# Antibody Fv design review: the mannitol EIIA domain

The target is the EIIA type-2 domain of the Escherichia coli PTS system mannitol-specific EIICBA component.

Target sequence: FKLGAENIFLGRKAATKEEAIRFAGEQLVKGGYVEPEYVQAMLDREKLTPTYLGESIAVPHGTVEAKDRVLKTGVVFCQYPEGVRFGEEEDDIARLVIGIAARNNEHIQVITSLTNALDDESVIERLAHTTSVDEVLELLAGR

Starting Fv, numbered sequentially along each chain: VH: QVQLVQSGAEVKKPGASVKVSCKAFGYRLIKFDIHWVRQAPGQGLEWVGWIDPKKGKTNYAQKFQGRVTMTRDTSISTAYMELSRLRSDDTAVYYCARSIKIDNFLFIWGQGTMVTVSS VL: DIQMTQSPSSVSASVGDRVTIACRASESIQVELNWYQQRPGKAPQLLIYATDNLNSGVPSRFSGSGSGTDFTLTINSLQPEDFATYYCQQGLRRPLTFGGGTKLEIK

Predicted starting complex, target first:
């Protein structure tokens, strides 16, 4: 996948995961990755099971039915330094909310790639607290 | 390459316990979930349970509650399933399988471990 | 628990045939239905996830459809390597449950 500075949103606050998911979906719409209906599809997907991966990372994405609403593959990187609850456990707190739009059968590949790229806990801590878009790009380079 | 390699076949008597290992290669165990699925000879697939290797959290199918324990040792990238108080109808091939943490799609399967319970 | 009913339990077909396998859930699983192929003596392999998404490397002659409670796997123009047992599985919630399997045999 491809991540540019225009898709990085630092210092966000949200009271609920639904607010964070909606923001990510709206940025995917604004960036031309998805049609507007995809935002509700992301919310619908989250109701099935949480998209919290652990290690402060959530990967909201749309339902399978919404794959035709994806115009091009891409991600939006949203940082919540104070955290947003994304899972059922008290400590299932996401500080990195990465919205995913994936064309065709690429959904699993994008999620697997993100899981591998965010392998190092020290990198995750830097990403969760950085105020520098360039640092995000550098830490995720070669992914 | 990513793969799951399981311990070898086991023969046990009724009442004994068995512990099957599942070693992960090509990725860090904590990044994905591990499911255990069994298949009795000539029969279909049956989900035994699941473990989150990061937290050690587990969930077991009701019929195995109280008899199965799933654990892991992240320092050697290995998940374990232990089944106690074995009976003849526990004879099966036991598979470990990997999913991403947010979905229940079993993308990578171990080769299976035959457990035979006979007197 | 969500019960999965798969039919038929076996089917005989020839190379080149079209085969359809049905899977029914006891309650709505939305689109969270997966298909696995198991060749004799081998572990199962994921074929289709979330109803109609082909796993990497799966030929386009395989397709899936359905929603809610009724799902179908279709194999167009059967090849010799397709003779195997097929399982559906719901992934909506734990415990995960599988259909009873469909054994596809060469006629």
């Amino acid at each position: 996948f491809k991540l540019g500075a225009e898709n990085i949103f630092l210092g966000r606050k949200a009271a609920t995961k639904e607010e964070a998911i909606r923001f990510a979906g709206e940025q995917l719409v604004k960036g031309g990755y998805v049609e507007p209906e995809y935002v509700q599809a992301m919310l619908d997907r989250e109701k099935l099971t949480p998209t919290y991966l652990g290690e402060s990372i959530a990967v909201p994405h749309g339902t399978v039915e919404a794959k035709d609403r994806v115009l091009k593959t891409g991600v939006v990187f949203c940082q919540y330094p104070e955290g947003v609850r994304f899972g059922e456990e008290e400590d299932d707190i996401a500080r990195l909310v990465i919205g995913i739009a994936a064309r065709n059968n690429e959904h699993i590949q994008v999620i697997t790639s993100l899981t591998n790229a965010l392998d190092d806990e020290s990198v995750i801590e830097r990403l969760a607290h950085t105020t520098s878009v360039d640092e995000v790009l550098e830490l995720l380079a070669g992914r | 390459q990513v793969q799951l390699v399981q311990s070898g076949a086991e023969v046990k008597k009724p009442g004994a316990s068995v512990k099957v290992s599942c070693k992960a290669f090509g990725y860090r165990l904590i990044k994905f979930d591990i499911h255990w699925v069994r298949q009795a000879p000539g029969q279909g697939l049956e989900w035994v349970g699941w473990i989150d290797p990061k937290k050690g959290k587990t969930n077991y199918a009701q019929k195995f509650q109280g008899r199965v324990t799933m654990t892991r040792d992240t320092s050697i990238s290995t998940a374990y399933m232990e089944l106690s108080r074995l009976r003849s109808d526990d004879t099966a091939v036991y598979y470990c399988a990997r999913s991403i943490k947010i979905d229940n799609f079993l993308f990578i399967w171990g080769q299976g471990t035959m457990v035979t319970v006979s007197s | 628990d969500i019960q999965m009913t798969q039919s038929p339990s076996s089917v005989s077909a020839s190379v080149g045939d079209r085969v359809t396998i049905a899977c029914r859930a006891s309650e709505s699983i939305q689109v969270e239905l997966n298909w696995y192929q198991q060749r004799p003596g081998k572990a199962p392999q994921l074929l289709i996830y979330a109803t109609d998404n082909l796993n990497s490397g799966v030929p386009s002659r395989f397709s899936g459809s359905g929603s809610g409670t009724d799902f179908t796997l279709t194999i167009n123009s059967l090849q010799p390597e397709d003779f195997a047992t097929y399982y559906c599985q719901q992934g909506l919630r734990r415990p995960l449950t599988f259909g009873g399997g469909t054994k596809l045999e060469i006629k």

All structures and binding effects described here come from computation, not measurement.

## Light CDR1 and the heavy-chain loops

The first candidate is light V31G, at a valine that rests against target V64 and E65. It is expected to enhance affinity greatly and becomes the current lead. Glycine only grazes those residues, which suggests that the valine crowds this surface or constrains its own loop.

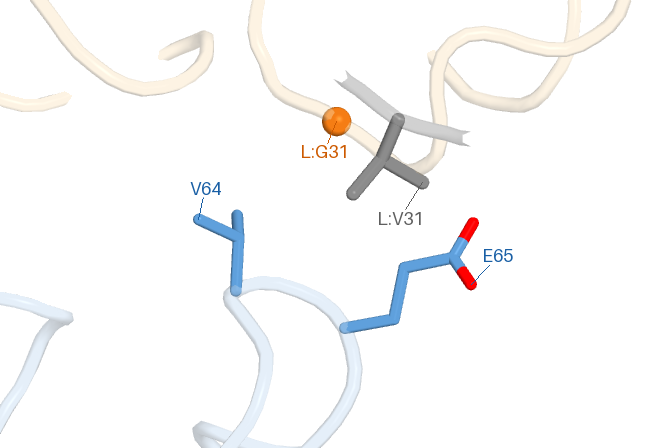
Light V31G beside target V64 and E65, with the old side chain gray, the new residue orange and the target blue. Each close-up shows one of several predicted models, with close polar atoms joined by dashes; some don't hold up in repeat predictions, and the text doesn't count them.

Heavy K54N with light Q30W replaces a lysine salt-bridged to target E55 and a glutamine touching target E65. Predicted affinity is about unchanged, so the lead stands. Asparagine loses the bridge while tryptophan reaches target L48, and the effects may cancel.

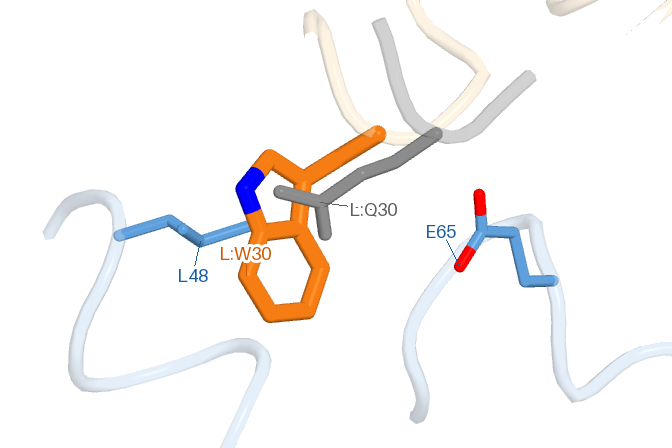
Light Q30W with target L48 and E65.

Heavy R28Y/I100Y/I102F alters an arginine paired with target D119 and isoleucines lying against target I108, I111, T51 and L53. The modelled interface deteriorates. Heavy F102 extends to target Y52, V59 and H61, but heavy Y28 lets go of D119, and heavy D103 loses its bridge to target R45. Added aromatic contact apparently fails to repay the lost charge pairs.

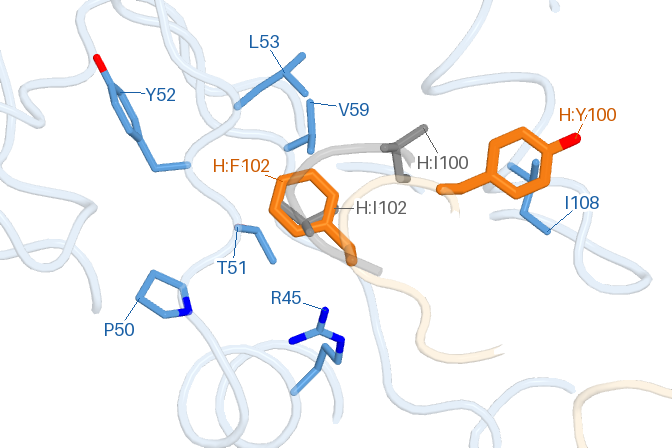
Heavy I100Y/I102F with target R45, T51, Y52, L53, V59 and I108.

Next, heavy N104F changes a residue with no steady partner, and light Q30I replaces the glutamine at target E65. This candidate comes out behind in the prediction. Phenylalanine only brushes target T49 and isoleucine meets L48, while heavy R28 and F32 lose contacts with target D119 and T115, a possible source of the setback.

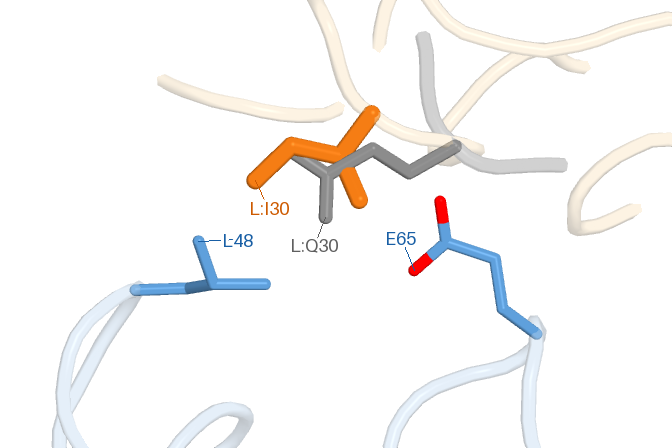
Light Q30I with target L48 and E65.

## Light CDR2 and the heavy-chain periphery

Light Q30H/Y49I/D52W changes the residues that meet target E65, I108 and Q109, and K67, respectively. The set is predicted to be tolerated, without gain. Histidine hydrogen-bonds to E65 and tryptophan lies against target K67 and N104, perhaps offsetting the lost salt bridge and thinner coverage of I108.

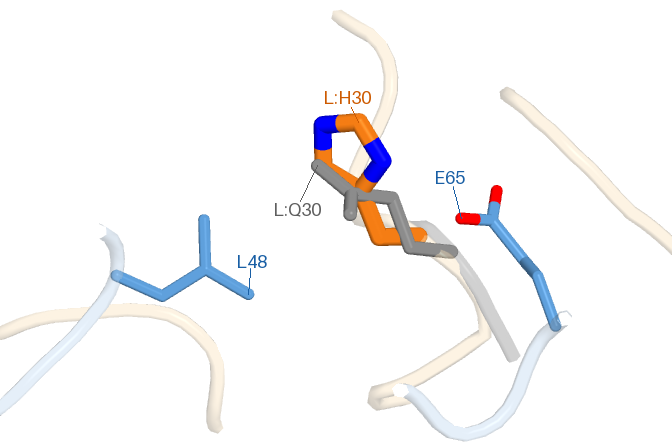
Light Q30H with target L48 and E65.

Heavy F32L shrinks a side chain resting on target T115. The prediction hardly moves, and the lead is kept. Leucine finds no steady partner and heavy R28 releases target D119, but heavy L29 takes over at T115, so the loop seems able to compensate.

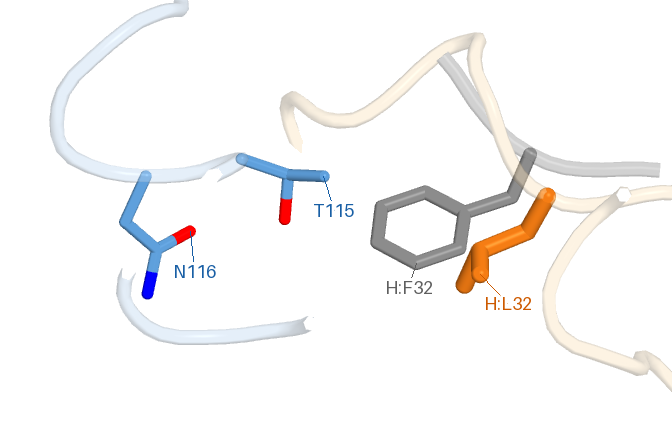
Heavy F32L with target T115 and N116.

In light Q30I/N53D, the outgoing glutamine touches target E65 and the asparagine hydrogen-bonds to the backbone of target N104. The modelled interface improves slightly, making this the current lead. Isoleucine contacts target L48 and E65, while aspartate bridges to K67 and bonds to the N105 backbone. The new charge pair is a plausible cause, although it is not tested alone.

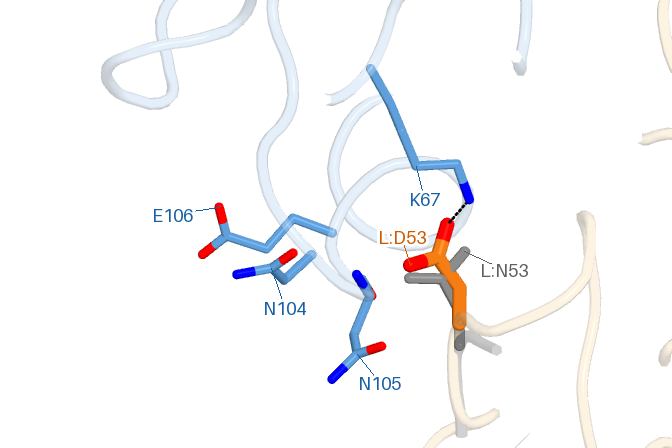
Light N53D with target K67, N104, N105 and E106.

Heavy K54L replaces a lysine now only skimming target E55, and light I30Q removes the isoleucine from target L48 and E65. The pair is predicted to be advantageous and is carried forward. Leucine settles against target G54 and E55, while the restored glutamine makes only faint contact. A snug nonpolar fit may serve better than a loose charge, though either mutation could be responsible.

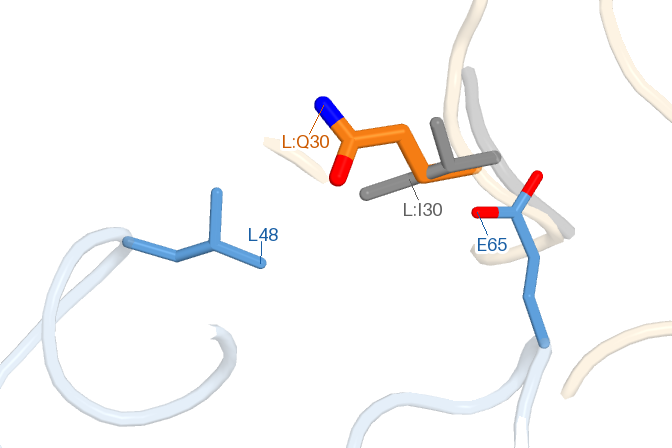
Light I30Q with target L48 and E65.

## Heavy CDR3 and the helix around target I108

Heavy I102V/F105V trims an isoleucine on target T51, L53 and V59 and a phenylalanine on target H107 and I108. Expected affinity stays level, and neither mutation is kept. Heavy V105 scarcely reaches I108, but V102 retains the backbone hydrogen bond to target R45, which may help explain the tolerance.

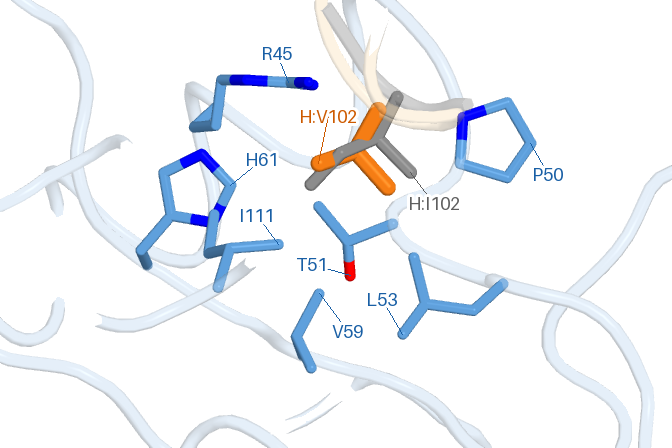
Heavy I102V with target R45, T51, L53, V59 and H61.

Heavy I100S/F107E comes with light N55Y. Both original heavy residues lean on target I108, the isoleucine also on I111, while the asparagine hardly reaches I108. The candidate comes out slightly ahead in the prediction and becomes the current lead. Serine and glutamate make little contact, but light Y55 now covers I108, possibly taking over their predecessors' hydrophobic role.

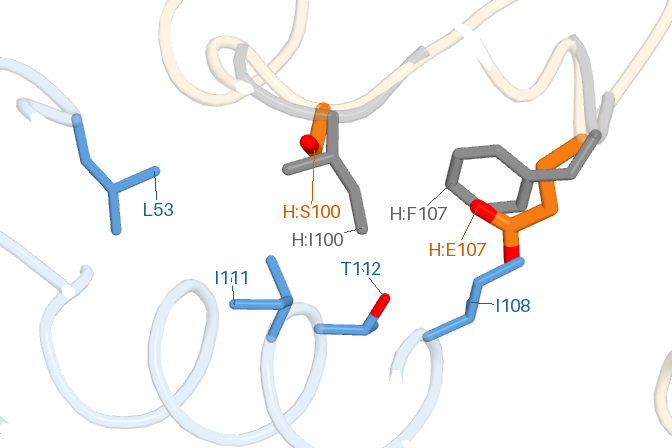
Heavy I100S/F107E with target L53, I108, I111 and T112.

Heavy F105I exchanges another ring lying on target I108. It is predicted to be neutral, leaving the lead in place. Isoleucine keeps the same contact, so aromaticity appears unnecessary here.

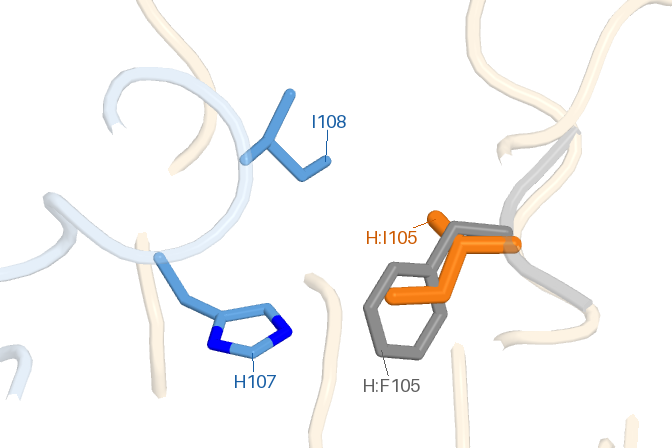
Heavy F105I with target H107 and I108.

## The charged rim and the loop around target L53

Heavy R28Y with light A50L replaces the arginine bridged to target D119 and an alanine against target V64. The modelled interface is neither better nor worse. Tyrosine still touches D119, and leucine adds target H107. These contacts, with a new bond from heavy K31 to the D119 backbone, may make up for the missing bridge.

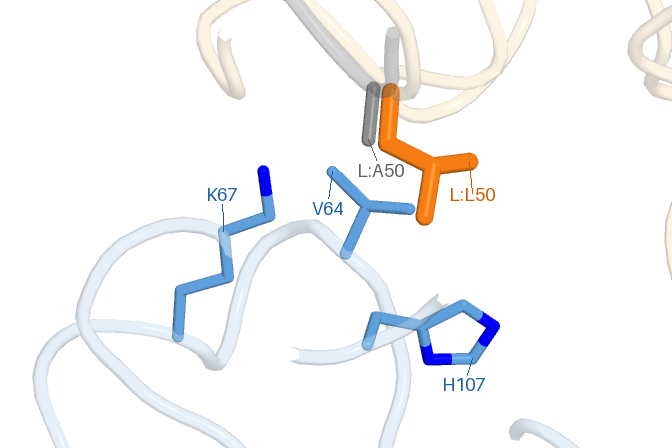
Light A50L with target V64, K67 and H107.

Heavy K101E reverses the charge of a side chain lying along target L53. The mutation is expected to reduce affinity. Glutamate keeps that contact, so the likelier problem is its negative charge near acidic residues such as target E55. Light Y49 also loses hydrogen bonds to the target backbone at H107 and I108.

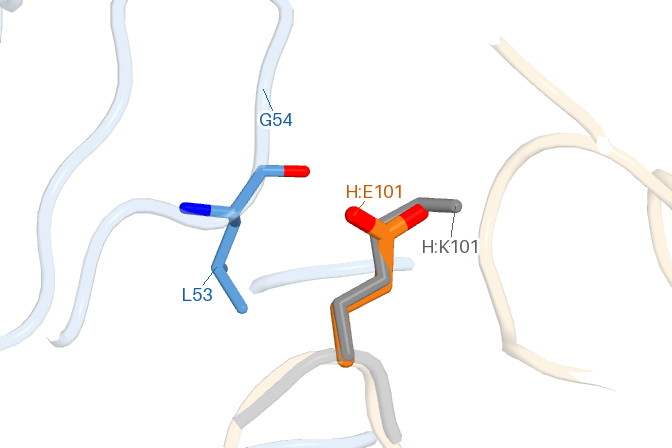
Heavy K101E with target L53 and G54.

Heavy R28K/S100I with light G91D changes the arginine at target D119, a serine grazing target I111 and a glycine without steady contact. The combination falls slightly behind in the prediction. Lysine keeps the salt bridge but not the backbone bond, isoleucine regains I111, and aspartate finds no target partner. That unpaired charge, or backbone bonds lost from light Y49, may account for the dip.

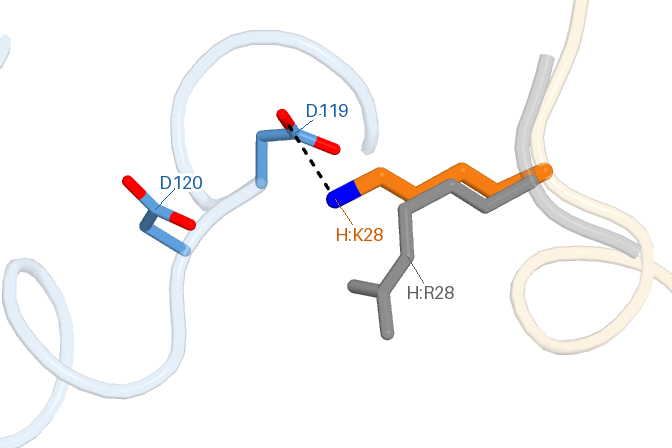
Heavy R28K with target D119 and D120.

Heavy K31N accompanies light Y49F/A50R. The lysine bridges to target E55, the tyrosine bonds to the target backbone at N105, H107 and I108, and the alanine touches target V64. No real change in affinity is expected. Asparagine bonds to target D119, phenylalanine stays against the tyrosine's partners, and arginine reaches H107 while sitting near the like-charged target K67. Gains and losses seem to balance.

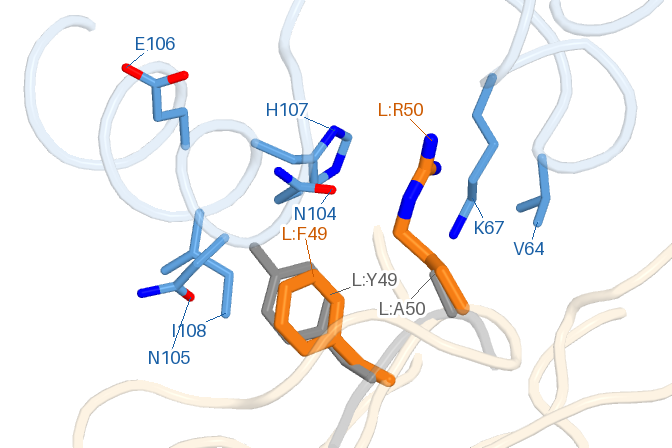
Light Y49F/A50R with target V64, K67, N105, H107 and I108.

## The surface around target L48 and V64, and its neighbours

Heavy K101W with light G31Y replaces the lysine on target L53 and the glycine close to target V64 and E65. This is predicted to be severely damaging. The complex cannot be modelled reliably, so no new contacts can be assigned. Crowding at light 31 would fit the earlier valine result, but the tryptophan may also contribute.

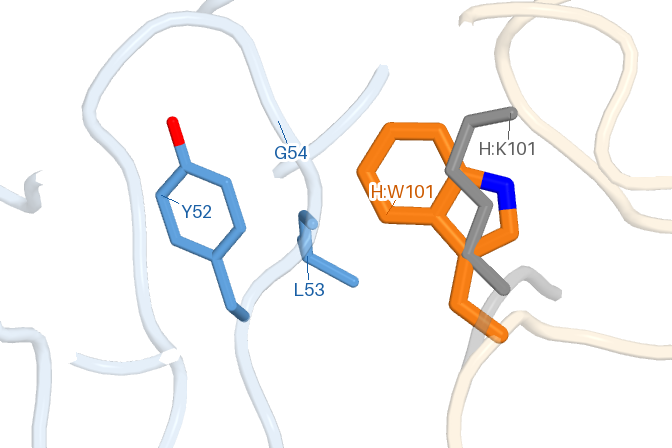
Heavy K101W with target Y52, L53 and G54.

Heavy F32N and light E32I/D53E alter residues that meet target T115, V64 and K67, respectively. Here the modelled interface deteriorates. Light E53 preserves the K67 bridge, but asparagine leaves T115 and isoleucine only skims target L48 and V64. Since heavy F32L gives up its T115 contact harmlessly, that loss alone may not explain the result.

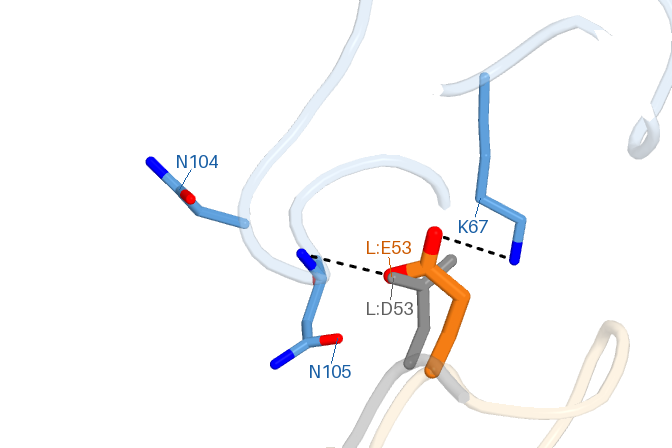
Light D53E with target K67, N104 and N105.

Heavy K31N with light L92W removes the lysine bridged to target E55 and enlarges a leucine on target L48. The candidate comes out far behind in the prediction. Asparagine again bonds to target D119, tryptophan remains on L48, and light Y49 loses backbone bonds. Because K31N is tolerated in another combination, suspicion falls on tryptophan's bulk, though the contacts do not explain so large a drop.

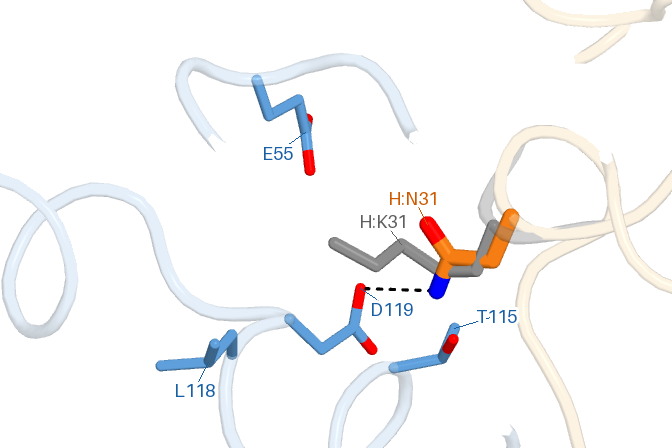
Heavy K31N with target E55, T115, L118 and D119.

## The interface as a whole

The best design carries heavy K54L/I100S/F107E and light V31G/N53D/N55Y. Its interface is modelled with confidence, and it comes out far ahead of the start in the prediction.

Final Fv: VH: QVQLVQSGAEVKKPGASVKVSCKAFGYRLIKFDIHWVRQAPGQGLEWVGWIDPLKGKTNYAQKFQGRVTMTRDTSISTAYMELSRLRSDDTAVYYCARSSKIDNFLEIWGQGTMVTVSS VL: DIQMTQSPSSVSASVGDRVTIACRASESIQGELNWYQQRPGKAPQLLIYATDDLYSGVPSRFSGSGSGTDFTLTINSLQPEDFATYYCQQGLRRPLTFGGGTKLEIK

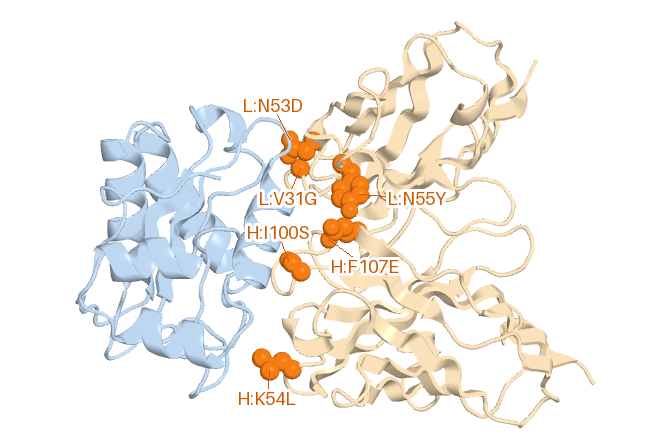
The final complex, with the target pale blue, the binder pale orange and side chains that differ from the start as orange spheres.

The predictions most clearly favor glycine at light 31, facing target V64 and E65. They also favor complementary charge: acidic light 52 and 53 beside target K67, and basic heavy 28, 31, 55 and 57 facing target D119, E55 and the acidic loop from E88 to D92. Several of these bridges appear replaceable when other contacts form, but heavy 101 prefers lysine to glutamate.

The modelled nonpolar contacts suit a modest aliphatic residue at heavy 102, with its backbone bonded to target R45, and hydrophobic cover for target I108 from heavy 105 and light 49 and 55. Leucine fits at heavy 54 and light 92. The predictions argue against an acid at heavy 101 and, with less certainty because the mutations come in combinations, against large aromatics at light 31 and 92 or heavy 100 to 102 and 104.